The target is a GrlR family regulatory protein from Alcaligenes.

Target sequence: MLDGFWTVSFSATTDMGAGVIAIQGGKATGGDSSFTYIGTITEDESGNFAGELKVDRHNNLLPAVIPGMDNYTLAISGRVSGASFEATGRVKGNESIQMTIKGKKVA

Starting binder: QRENVFKKFFELLIKLFGEFADELKDLFKENGLSAKEVRRIYNQAFVDITIAAVEKMLELFEGELTEEEVEEEVERAFRRLFRKVKRKLKQ

This is the structural model for those sequences.
Amino acid sequence: MLDGFWTVSFSATTDMGAGVIAIQGGKATGGDSSFTYIGTITEDESGNFAGELKVDRHNNLLPAVIPGMDNYTLAISGRVSGASFEATGRVKGNESIQMTIKGKKVA
Amino acid sequence: QRENVFKKFFELLIKLFGEFADELKDLFKENGLSAKEVRRIYNQAFVDITIAAVEKMLELFEGELTEEEVEEEVERAFRRLFRKVKRKLKQ
Repeated sequence: MLDGFWTVSFSATTDMGAGVIAIQGGKATGGDSSFTYIGTITEDESGNFAGELKVDRHNNLLPAVIPGMDNYTLAISGRVSGASFEATGRVKGNESIQMTIKGKKVA
Repeated sequence: QRENVFKKFFELLIKLFGEFADELKDLFKENGLSAKEVRRIYNQAFVDITIAAVEKMLELFEGELTEEEVEEEVERAFRRLFRKVKRKLKQ
């Protein structure tokens, strides 16, 4: 069940990061120290999910994790099992860029 | 209704983080930390304070605290964690 509050870790070929995301009723809101994540996610009865997250910068403290990209949309697909999920995100419009995302439920 | 409360406090955390993050920029430079190391520190701090804020929001939903009391507790927790980070960088 995706509804809940999650810590997330994500890795791409160039860097790694961590953040949080709250998911309720198919709506996702979250972020990290530099970016917000806002979007929609749909879960099926088997625990598979898919959706989109708009990633936008909210401060200029650090260089972008993906060089030159301050605003982008991730296409997300993954699977939730118990209090954990794993997912892949692909940058829309630049699909050679993808990341692995892992979540742990906090509440 | 709960979605609006989560969004409100998330925006507060982003605002507070931005205000204090400029203060840390010079300390990171002085200590020679790479952007990757700074990102790790900032993201861990953001995650930790967000978890604490969610715990206080649950008390709001149970009627144990007002919104103002939650805001005060979140800001106090943030300043405490931020001070810890500054102290660690100076070691």

All structures and effects on binding described here came from calculation rather than experiment.

## Step 1: Position 39

Changing R to Y at binder position 39, in helix 2, was predicted to impair binding. The arginine had formed a salt bridge with target D15, hydrogen-bonded to the backbone of P63, and lain against L62 and V65. Tyrosine reached only G17 and L62, suggesting that a rigid ring fitted poorly among these loops.

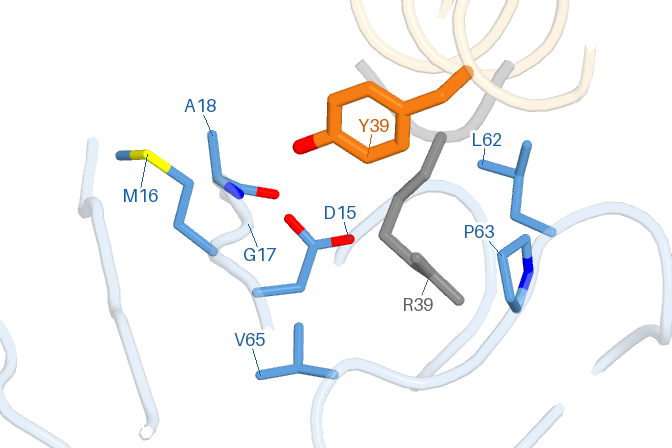
R to Y at position 39, with the old side chain gray, the new one orange, and target residues including D15, L62 and P63 blue. In every panel, a dashed line is a polar contact in that particular model; some don't hold up in repeat predictions, and the text doesn't count them.

## Step 2: Position 46

F to Y at position 46, in helix 2, was disfavored by the calculation. The phenylalanine had covered target V20, G31, D32 and S33. The variant could not be placed reliably, so it is only a guess that this patch lacked room for a hydroxyl.

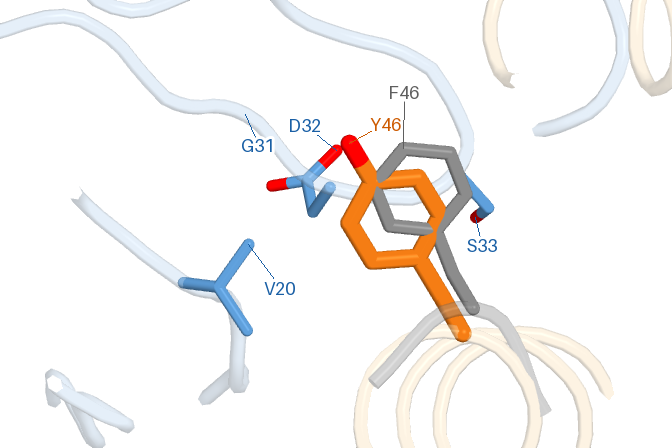
F to Y at position 46, beside target V20, G31, D32 and S33.

## Step 3: Position 43

N to H at position 43, also in helix 2, was predicted to destabilize the complex severely. The asparagine had touched target A18 and D32 and hydrogen-bonded to both the backbone and side chain of S33. Histidine gave no dependable model; its larger ring perhaps could not reproduce the amide's bonding geometry.

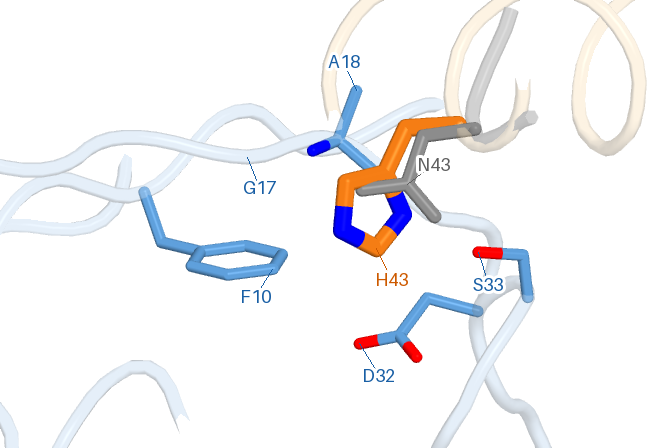
N to H at position 43, near target A18, D32 and S33.

## Step 4: Position 35

With A to N at position 35, in helix 2, predicted binding was improved. Alanine had met only target P63, whereas asparagine also reached L62, probably covering that loop more fully. The change entered the parent sequence, the best design so far and the basis for further changes.

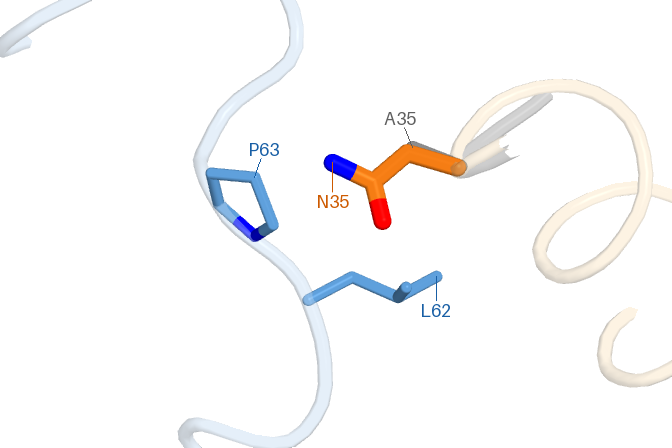
A to N at position 35, with target L62 and P63.

## Step 5: Position 50

The predicted effect of T to E at position 50, in helix 2, was strongly negative. Threonine had rested on F5 and V20 of the target's strands. No trustworthy structure emerged for glutamate, but burying a charge against these hydrophobic residues would likely be costly.

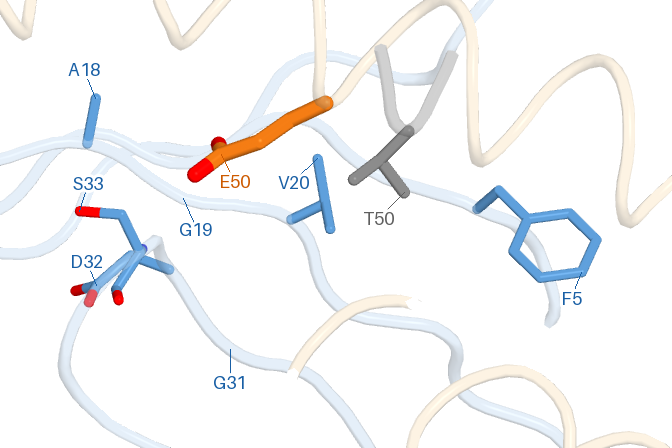
T to E at position 50, near target F5 and V20.

## Step 6: Positions 7 and 47

Together, K to Q at position 7 and V to I at position 47 were predicted to stabilize the complex. In helix 1, the lysine had made no lasting contact, while glutamine met target A22 and T29. In helix 2, isoleucine kept valine's contacts with target A18, G19 and V20, a nonpolar surface suited to an extra carbon, but lost T7.

Neighboring contacts shifted too, with binder F10 exchanging target G31 for T29 and binder I14 gaining target T36. Neither change could be credited alone, and both joined the parent sequence.

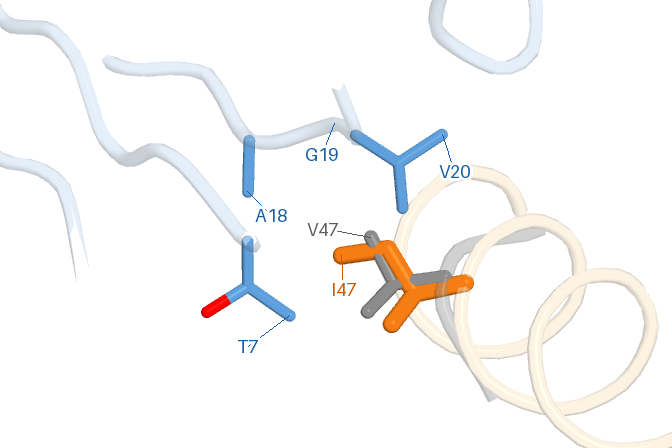
V to I at position 47, with target T7, A18, G19 and V20.

## Step 7: Positions 43 and 50

Pairing N to L at position 43 with T to S at position 50 greatly reduced predicted binding. Leucine touched target G17, D32 and L62, but the asparagine's hydrogen bonds to A18 and S33 were gone. Serine sat against target F5 and V20, which threonine only grazed in the parent sequence. The lost bonds seemed the likelier cause, though this step did not separate the changes.

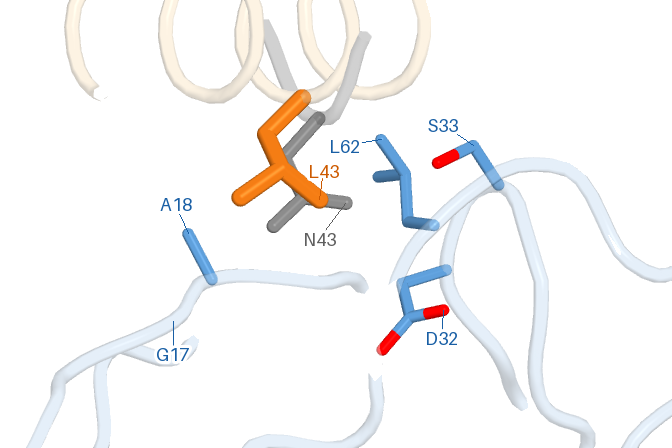
N to L at position 43, among target G17, A18, D32, S33 and L62.

## Step 8: Positions 3 and 10

The calculation disfavored E to K at position 3 combined with F to M at position 10, both in helix 1. Glutamate had contacted target G4, A22 and Q24, whereas lysine merely brushed Q24 and K27. Methionine kept target G30 and added V20, but lost the ring's contacts with T29 and T36. Either change could have loosened the fit.

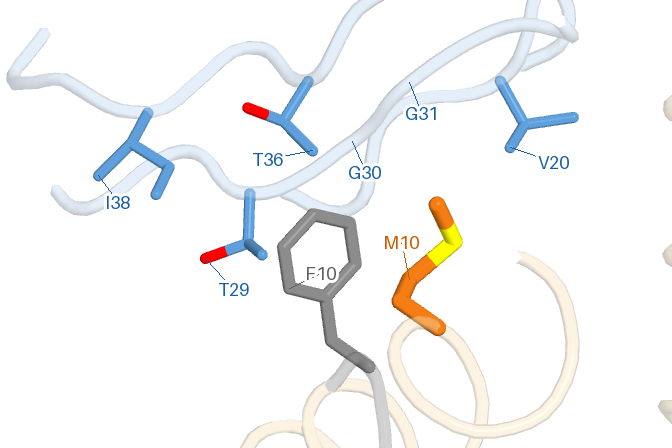
F to M at position 10, near target V20, T29, G30 and T36.

## Step 9: Position 4

N to Y at position 4, early in helix 1, was predicted to destabilize the complex. Asparagine had hydrogen-bonded to target Q24, and tyrosine found no consistent partner, so a polar contact was apparently given up for nothing.

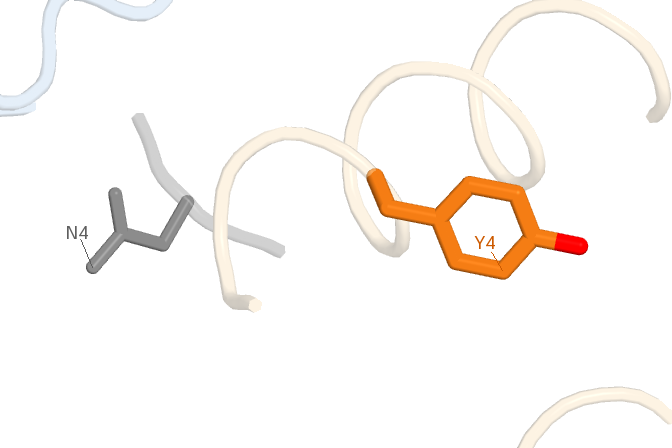
N to Y at position 4, with the old binder overlaid on the new pose and no target residue near enough to draw.

## Step 10: Position 39

R to Y at position 39, repeated in the current parent sequence, again had a negative predicted effect. This time tyrosine hydrogen-bonded to the backbone of target A18, besides touching G17 and L62. That apparently did not compensate for having a bulky ring in place of arginine's links to D15, P63 and V65.

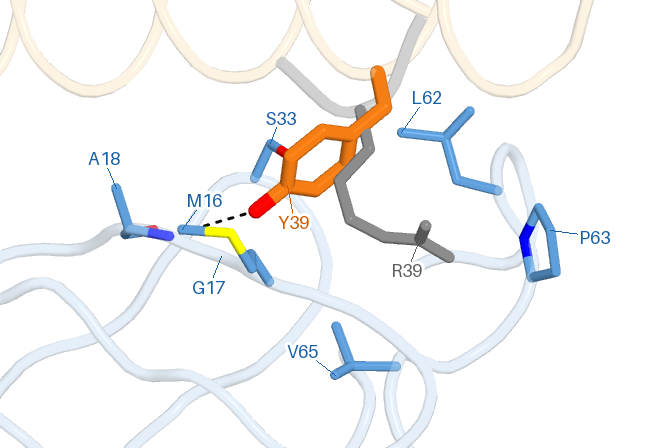
R to Y at position 39, near target G17, A18, L62 and P63.

## Step 11: Position 14

Predicted binding was sharply reduced by I to N at position 14, in helix 1. Both residues touched target T36 and H58, so the contacts alone did not explain the loss. Plausibly the site needed a hydrophobic group, since an amide pays to shed its water and needs hydrogen bonds in return.

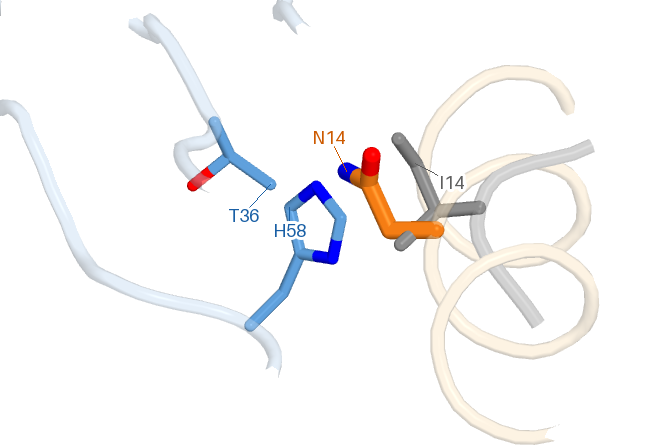
I to N at position 14, with target T36 and H58.

## Step 12: Position 21

A to H at position 21, in helix 1, was predicted to impair binding. Histidine leaned on target L61, which alanine had hardly reached, but binder Y42 lost that same leucine, and binder E3 and I14 lost target Q24 and T36, respectively. The added bulk may have nudged the binder out of position.

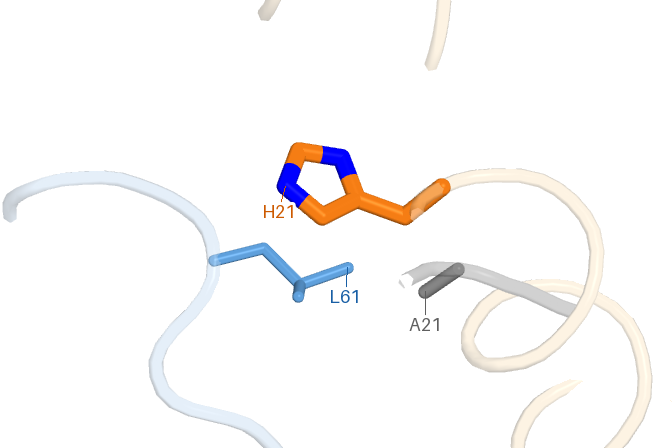
A to H at position 21, beside target L61.

## Step 13: Position 43

On its own, N to L at position 43 was strongly disfavored by the calculation. The binding geometry was left uncertain, but leucine's side chain cannot form the hydrogen bonds that asparagine made to target A18 and S33. This change could therefore have accounted for step 7, leaving the effect of serine at position 50 unknown.

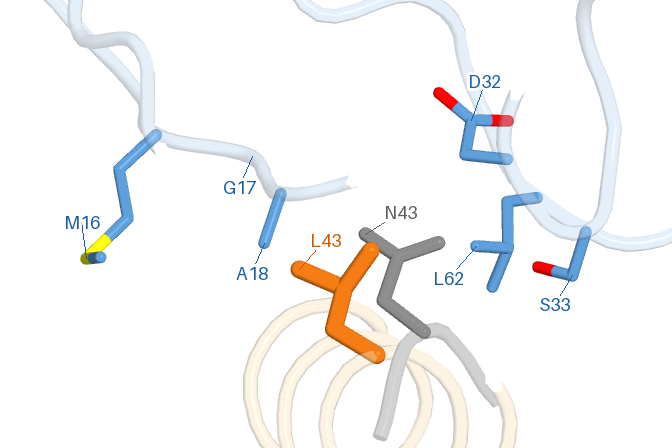
N to L at position 43, near target A18, D32 and S33.

## Step 14: Positions 17 and 39

After F to T at position 17 and R to N at position 39, predicted binding was essentially unchanged, and the parent sequence stayed as it was. Threonine, in helix 1, kept target S33 and added H58. Asparagine retained only target L62, giving up the D15 salt bridge, while binder F28 and V38 gained target L61. Either the gains offset the loss, or arginine was dispensable and tyrosine's shape had been the earlier problem.

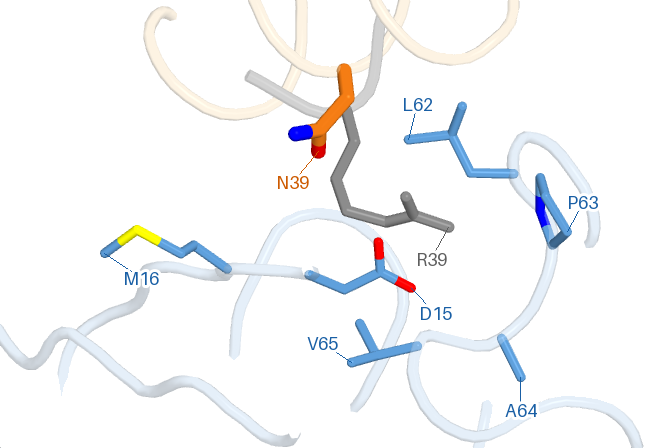
R to N at position 39, near target D15, L62, P63 and V65.

## Step 15: Position 25

K to Y at position 25, in helix 1, was predicted to improve binding. Lysine had only skimmed target L61, whereas tyrosine settled against it, probably offering the leucine a broader nonpolar face. The gain came even though binder Y42 lost its contacts with target S33, L61 and L62. The parent sequence took up the change.

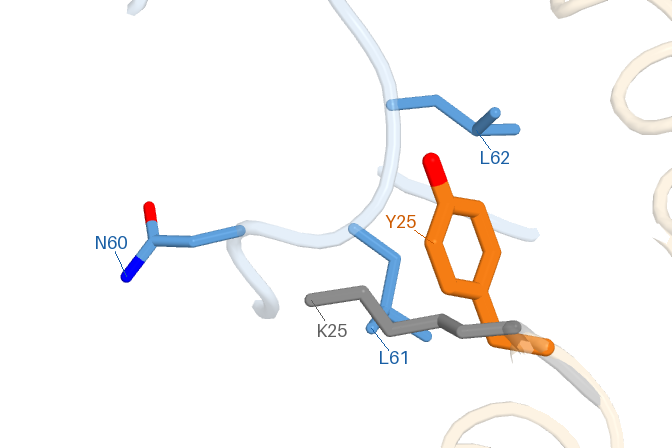
K to Y at position 25, with target N60, L61 and L62.

## Step 16: Position 10

F to L at position 10 was predicted to destabilize the complex markedly. The ring had spanned target T29, G30 and T36, but leucine reached only G30, and binder R2 and E3 also lost contacts. A flat aromatic group probably suited the shallow surface over this glycine better than a branched one.

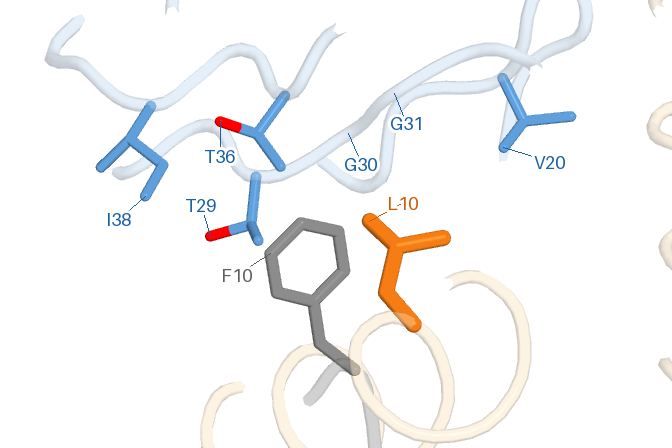
F to L at position 10, near target T29, G30 and T36.

## The resulting design

The best design came from step 15 and was strongly favored over the start by the calculation. It carried K to Q at position 7, K to Y at position 25, A to N at position 35 and V to I at position 47.

Final binder: QRENVFQKFFELLIKLFGEFADELYDLFKENGLSNKEVRRIYNQAFIDITIAAVEKMLELFEGELTEEEVEEEVERAFRRLFRKVKRKLKQ

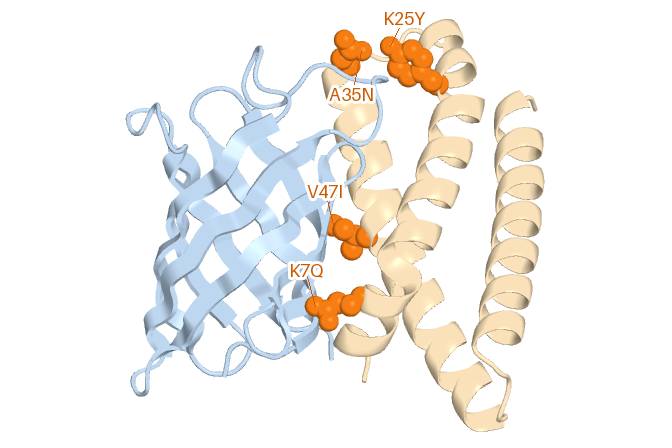
The final complex, with the target pale blue, the binder pale orange, and side chains that differ from the start as orange spheres.

The predictions favored a precise polar anchor amid hydrophobic contacts: binder N43 hydrogen-bonded to target S33, with phenylalanines at positions 10 and 46 over target G30 and G31, and isoleucine at 14 against target T36 and H58. Along the target's L61 to P63 loop, they preferred tyrosine at 25 and asparagine at 35. Binder Q7 and I47 were favored as a pair on the strands. Arginine at 39 was preferred to tyrosine, although its salt bridge was not shown to be essential.

The calculations argued most strongly against histidine or leucine at binder position 43, glutamate at 50, asparagine at 14 and leucine at 10. They also disfavored the larger side chains tried at positions 4, 21 and 46.